The binder covers a patch on an ACT domain-containing protein from Actinokineospora, where a helix presenting leucines, alanines and a lysine lies beside an acidic strand.

Target sequence: MPKYAKAAAKPRNFAIILAGHVTADGIVKIIGALRAIGPGPVTQQPDHILARITWNTGLADLANLKLKLEAAAEERDAVDEIDLLG

Starting design, a helical minibinder of 92 residues: SLNELELELKKLLLMIDVSFDVLAMKMKQKEAKSVMEAIVAEAKKSDDPEEKLRIFKEGVEKHEDLFENYADLIDDLIADIEAMIEEFKAKQ

All structures and binding outcomes here come from computational prediction, not measurement. Mutations are always in the binder, and each design is made from and compared with the baseline, the best design so far.

Q: Leu23→Pro replaces a first-helix residue resting on target Leu59. Is the variant predicted to be affinity-enhancing, affinity-reducing or neutral?

A: Strongly affinity-reducing, with no reliable bound arrangement. Proline probably disrupts the helix.

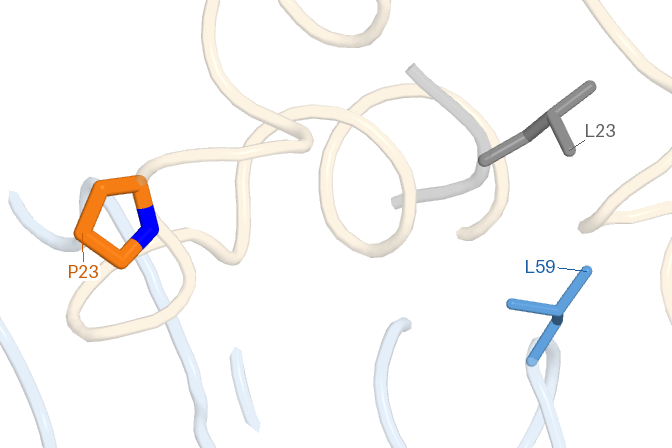
Leu23→Pro overlaid on the baseline pose near target Leu59, with the old side chain gray, the new one orange and target residues blue. Only one of the repeated predictions is pictured each time, with dashes for its possible hydrogen bonds; the text follows the consensus of the predictions, so the two can differ.

Q: Binder Val18 contacts target Ala63, Lys66 and Leu67, while binder Asp80, in the fourth helix, grazes target Leu59 and Ala60. How is predicted binding affected by Val18→Ile with Asp80→Met?

A: Very negatively. The binder's placement becomes uncertain; isoleucine may crowd the target helix.

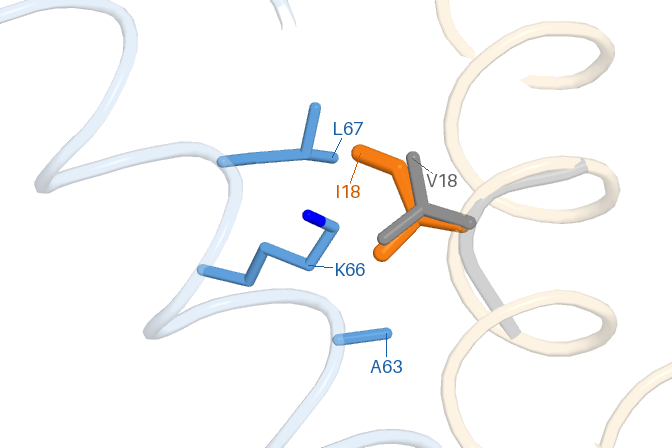
Val18→Ile overlaid on the baseline pose, with target Ala63, Lys66 and Leu67.

Q: Met15→Asn changes a contact with target Ala60, Ala63 and Asn64, and Met25→Ile one with target Asp80 and Glu81. Is this a stronger predicted binder than the baseline?

A: No, far weaker, and no dependable complex emerges. Either shorter side chain might leave a gap.

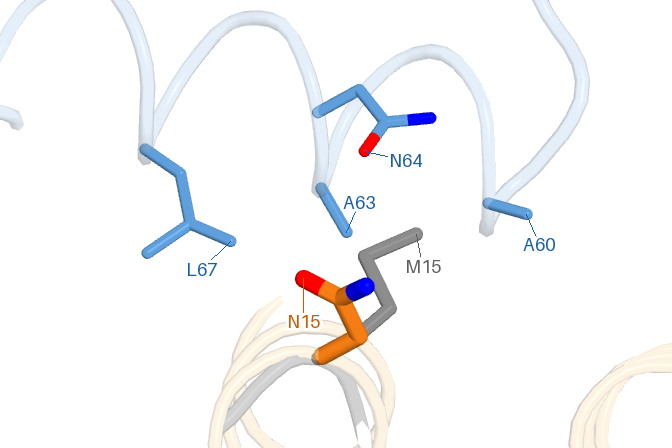
Met15→Asn overlaid on the baseline pose, with target Ala60, Ala63 and Asn64.

Q: Binder Val22 sits against target Leu59, Leu62 and Ala63, and Met25 against the strand. How would you classify Val22→Gly with Met25→Arg?

A: Strongly affinity-reducing in the model, with no settled pose. Glycine likely sacrifices both packing and helix stability.

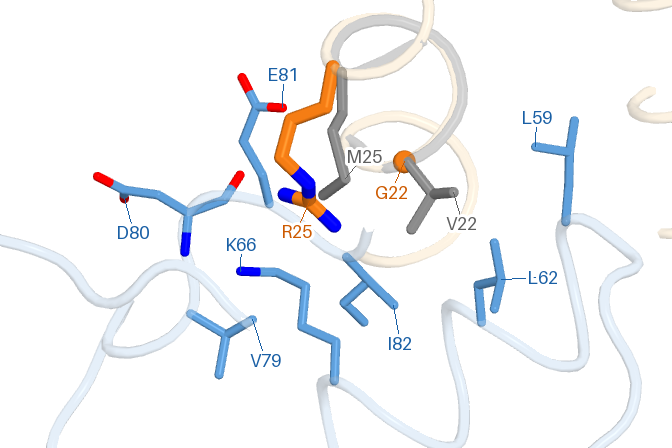
Val22→Gly and Met25→Arg overlaid on the baseline pose, with target Leu59, Leu62 and Glu81.

Q: Binder Lys26 hydrogen-bonds to the backbone of target Ile82, and loop residue Lys28 forms a salt bridge with target Glu81. How do Lys26→Arg and Lys28→Glu affect predicted binding?

A: Very negatively. The pose is doubtful, but the acidic strand may repel glutamate.

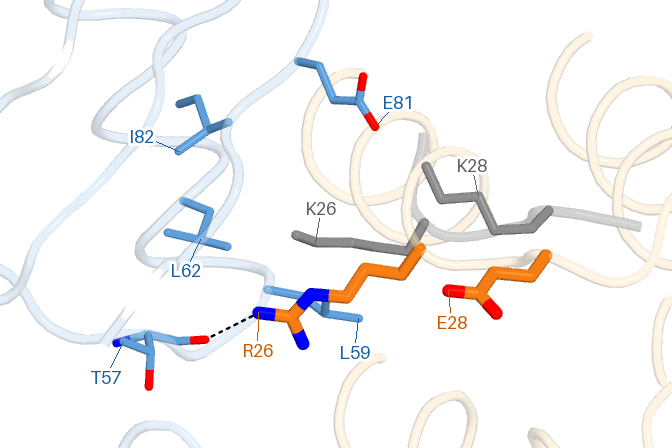
Lys26→Arg and Lys28→Glu with target Glu81 and Ile82.

Q: Lys28→Ala changes the partner of target Glu81, and Leu77→Phe a fourth-helix contact with target Leu59. Is stronger binding predicted?

A: No, much weaker, without a trustworthy placement. The missing charge or the bulky ring could be responsible.

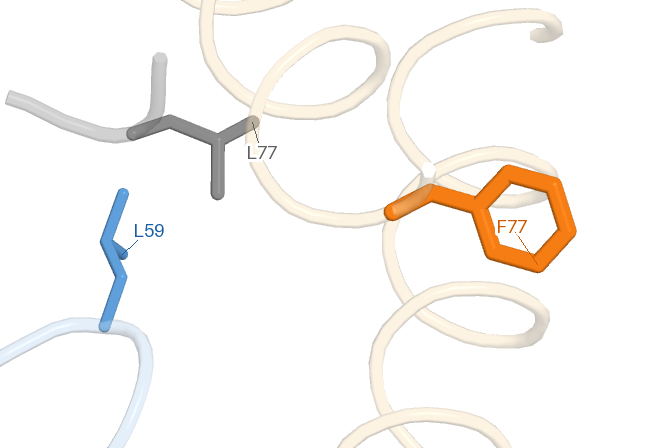
Leu77→Phe overlaid on the baseline pose, with target Leu59.

Q: Met15→Gln and Asp80→Asn put amides at two positions that touch target Ala60, the latter only faintly. Which class fits this design?

A: Strongly affinity-reducing, as computed. With no reliable complex, contacts cannot explain why.

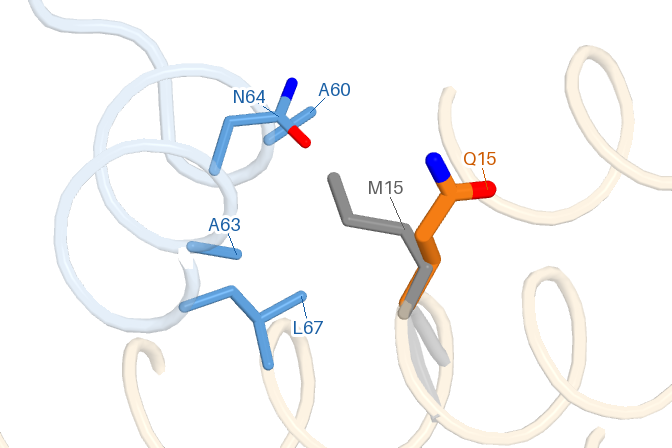
Met15→Gln overlaid on the baseline pose, with target Ala60, Ala63 and Asn64.

Q: How is predicted binding affected by Met25→Lys, at the contact with target Asp80 and Glu81, together with Leu77→Tyr, at target Leu59?

A: Very negatively, leaving the pose unresolved. Both add polarity where nonpolar packing may matter.

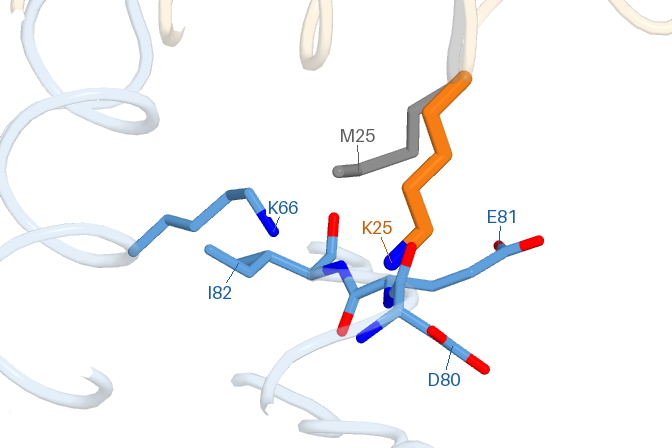
Met25→Lys overlaid on the baseline pose, with target Asp80 and Glu81.

Q: Binder Ser19 brushes target Ala60 and Ala63, and Lys26 bonds to target Ile82. Does Ser19→Ala with Lys26→Leu make a stronger predicted binder?

A: No, weaker, and its placement is uncertain. Leucine's side chain cannot hydrogen-bond, which may contribute.

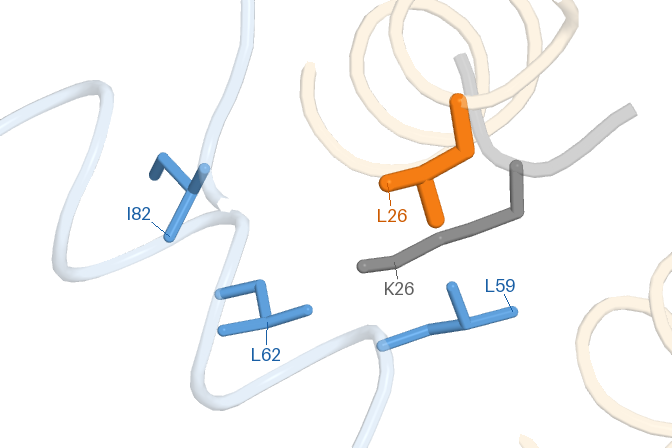
Lys26→Leu with target Leu59, Leu62 and Ile82.

Q: Lys28→Tyr and Leu77→Glu alter the partners of target Glu81 and Leu59, respectively. Is the predicted effect enhancing, reducing or neutral?

A: Strongly reducing, with no convincing pose. Burying a carboxylate against leucine is probably costly, and tyrosine cannot keep the salt bridge.

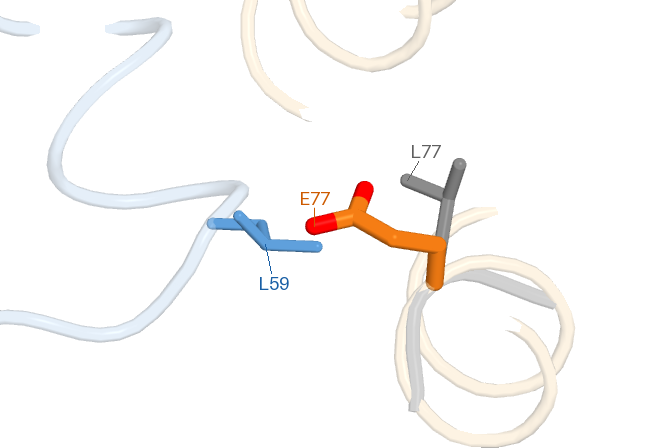
Leu77→Glu overlaid on the baseline pose, with target Leu59.

Q: Met15→Val and Val18→Ala shrink two side chains lying along the target helix between Ala60 and Leu67. How is predicted binding affected?

A: Very positively, and this design replaces the start as baseline. Val15 meets target Leu67, and Ala18 meets target Ala63 and Leu67. Binder Asp21 gains packing and a salt bridge with target Lys66, though it also nears the like-charged target Asp77. Smaller side chains may let the helices seat better, but the credit belongs to the pair.

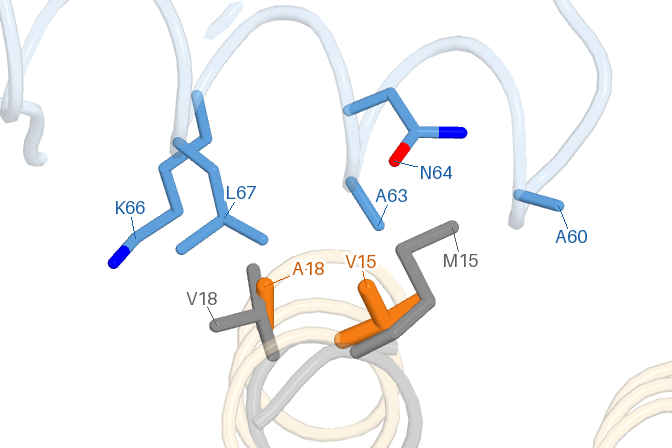
Met15→Val and Val18→Ala with target Ala63, Lys66 and Leu67.

Q: Binder Val15 now rests on target Leu67. Is the Val15→Lys variant a stronger predicted binder?

A: No, about equivalent, so valine stays. Lysine still touches target Leu67, presumably through its hydrocarbon stem. Binder Met25 gains target Ile82, while binder Leu14 leaves target Leu67.

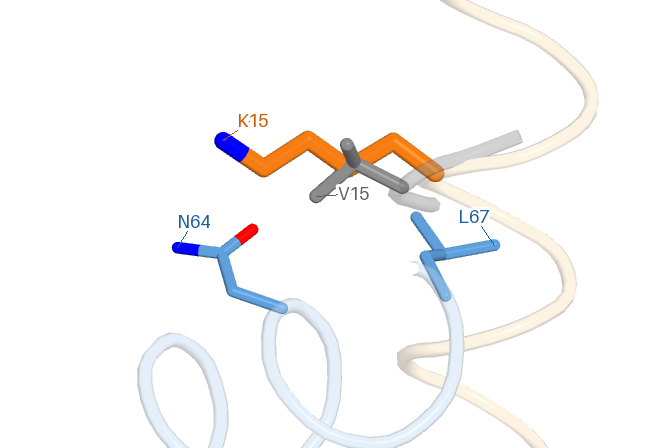
Val15→Lys with target Asn64 and Leu67.

Q: Binder Asp21 pairs with target Lys66, and Lys26 now lies on target Leu59. How would you classify Asp21→Tyr with Lys26→Tyr?

A: Affinity-reducing, by prediction. The binder shifts: Tyr21 lies against target Lys66 and hydrogen-bonds to the backbone of target Asp80, while Tyr26 reaches target Tyr4. The new contacts apparently fail to repay the lost salt bridge and reduced packing by binder Met25.

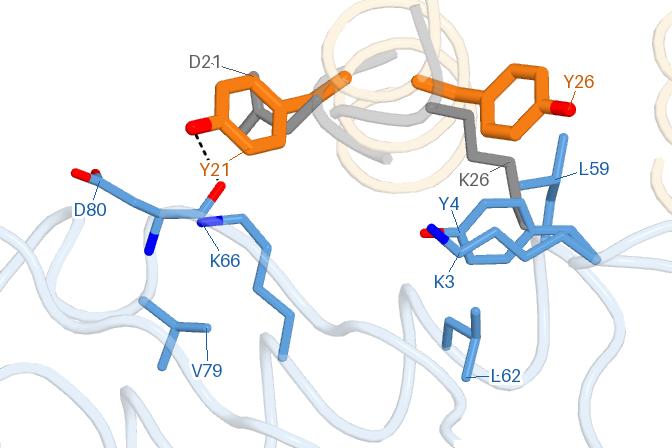
Asp21→Tyr and Lys26→Tyr with target Tyr4, Lys66 and Asp80.

Q: Binder Ser19 only skims target Ala63. How does Ser19→Thr affect predicted binding?

A: Positively, and threonine joins the baseline. It packs against target Leu59, although binder Leu14 loses target Leu67. The added methyl group probably helps cover this nonpolar patch.

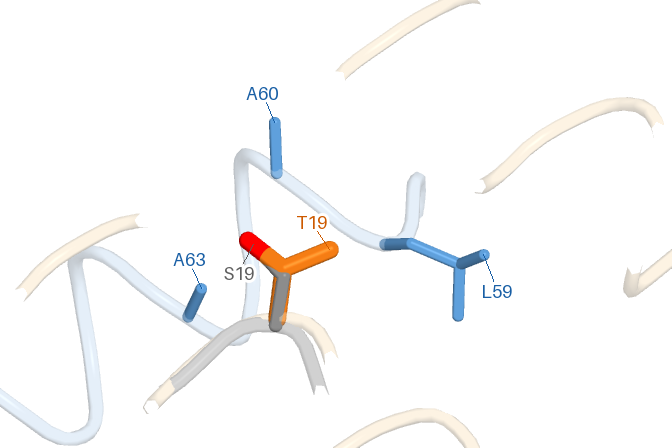
Ser19→Thr with target Leu59, Ala60 and Ala63.

Q: Lys26→Tyr changes a contact with target Leu59, and Lys28→Glu a glancing one with target Glu81 and Asp83. Is stronger binding expected?

A: No, far weaker. Tyr26 touches target Tyr4, Leu59 and Leu62, but Glu28 finds no lasting partner, and binder Asp21 and Met25 stop packing against target Lys66. Charge repulsion or the ring's bulk may loosen this edge.

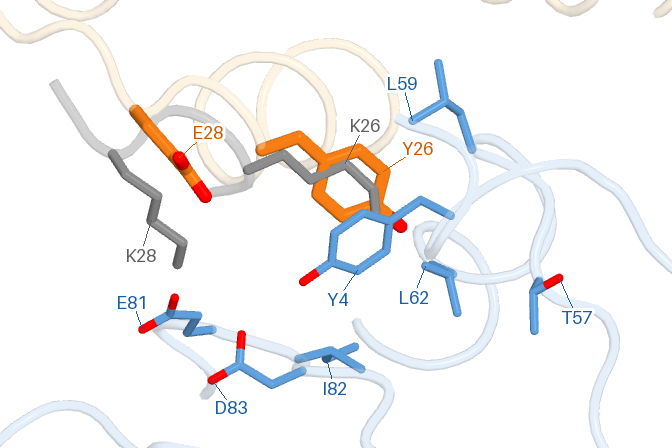
Lys26→Tyr and Lys28→Glu with target Tyr4, Leu59, Glu81 and Asp83.

Q: Val15→Met and Lys26→Ile replace residues touching target Leu67 and Leu59, respectively. Which class does the prediction assign?

A: Affinity-reducing. The pose moves, Met15 contacts target Asn64 instead, and Ile26 hardly reaches target Leu59. Binder Asp21 also loses packing with target Lys66, suggesting a less snug helix.

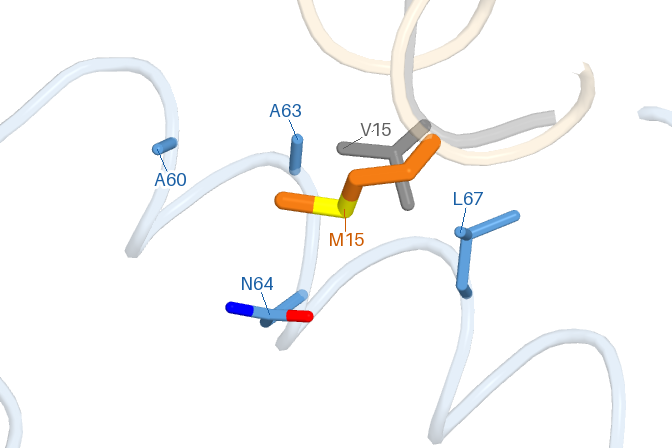
Val15→Met with target Asn64 and Leu67.

Q: Binder Leu23 grazes target Leu59, while Leu73, in the fourth helix, packs against it. How is predicted binding affected by Leu23→Ile with Leu73→Glu?

A: Very negatively. Ile23 gains contact with target Leu59, but Glu73 scarcely touches it and binder Thr19 loses it. A charge likely disturbs this hydrophobic cluster.

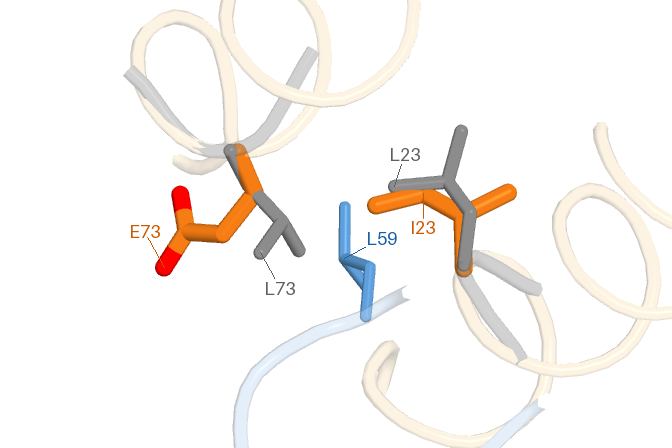
Leu23→Ile and Leu73→Glu with target Leu59.

Q: Val15→Ile and Thr19→Leu enlarge side chains resting on target Leu67 and Leu59, respectively. Is this a stronger predicted binder?

A: Yes, stronger, and both mutations carry forward. Ile15 covers target Ala63 and Leu67, and Leu19 spans target Leu59, Ala60 and Ala63. Binder Met25 adds target Ile82, and binder Lys33 forms a salt bridge with target Glu81. Fuller nonpolar coverage plausibly explains the pair's gain.

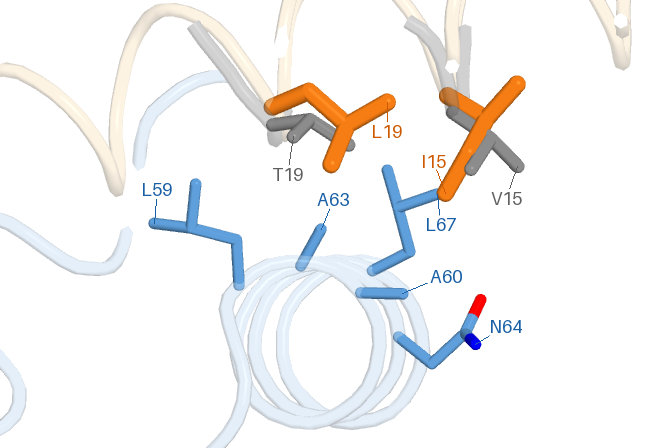
Val15→Ile and Thr19→Leu with target Leu59, Ala60, Ala63 and Leu67.

Q: Binder Val22 contacts target Leu59, Leu62 and Ala63, while Met25 lies across target Lys66 and Val79 through Ile82. How would you classify Val22→Ile with Met25→Lys?

A: Strongly affinity-reducing, as modelled. Ile22 loses target Leu59, and Lys25 keeps only target Asp80, forming a salt bridge. Binder Asp21 and Lys33 lose their bridges, and binder Lys28 switches from target Asp83 to Glu81. The new charge pair seems a poor exchange for broad packing.

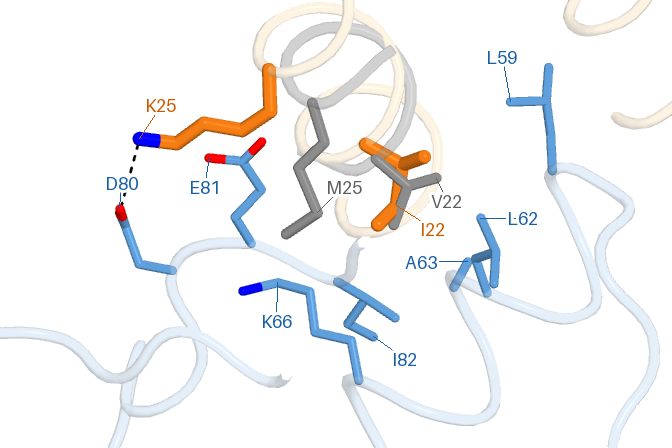
Val22→Ile and Met25→Lys with target Leu59, Lys66 and Asp80.

The best design overall carries Met15→Ile, Val18→Ala and Ser19→Leu. It is predicted to bind far better than the start, with a confidently modelled interface.

Final sequence: SLNELELELKKLLLIIDALFDVLAMKMKQKEAKSVMEAIVAEAKKSDDPEEKLRIFKEGVEKHEDLFENYADLIDDLIADIEAMIEEFKAKQ

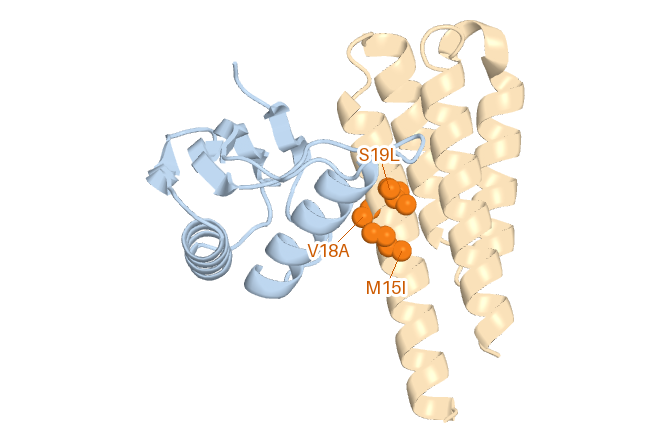
The final complex, with the target pale blue, the binder pale orange and side chains that differ from the start as orange spheres.

Against the target helix, the predictions favor a closely fitted nonpolar face on the binder's first helix: branched Ile15, small Ala18, larger Leu19 and compact Val22. Binder Leu73, Leu77 and Lys26 complete the cover around target Leu59. Toward the strand, they favor flexible Met25 on the binder and complementary charges, with binder Asp21, Lys28, Lys33 and Lys44 pairing with target Lys66, Asp83, Glu81 and Asp77, respectively.

The predictions disfavor proline at binder position 23. They also disfavor designs with glutamate at 28, 73 or 77, aromatic rings at 26 or 77, or replacements for Val22, Met25 or Lys26, although those mutations all come in pairs, so their individual costs remain uncertain.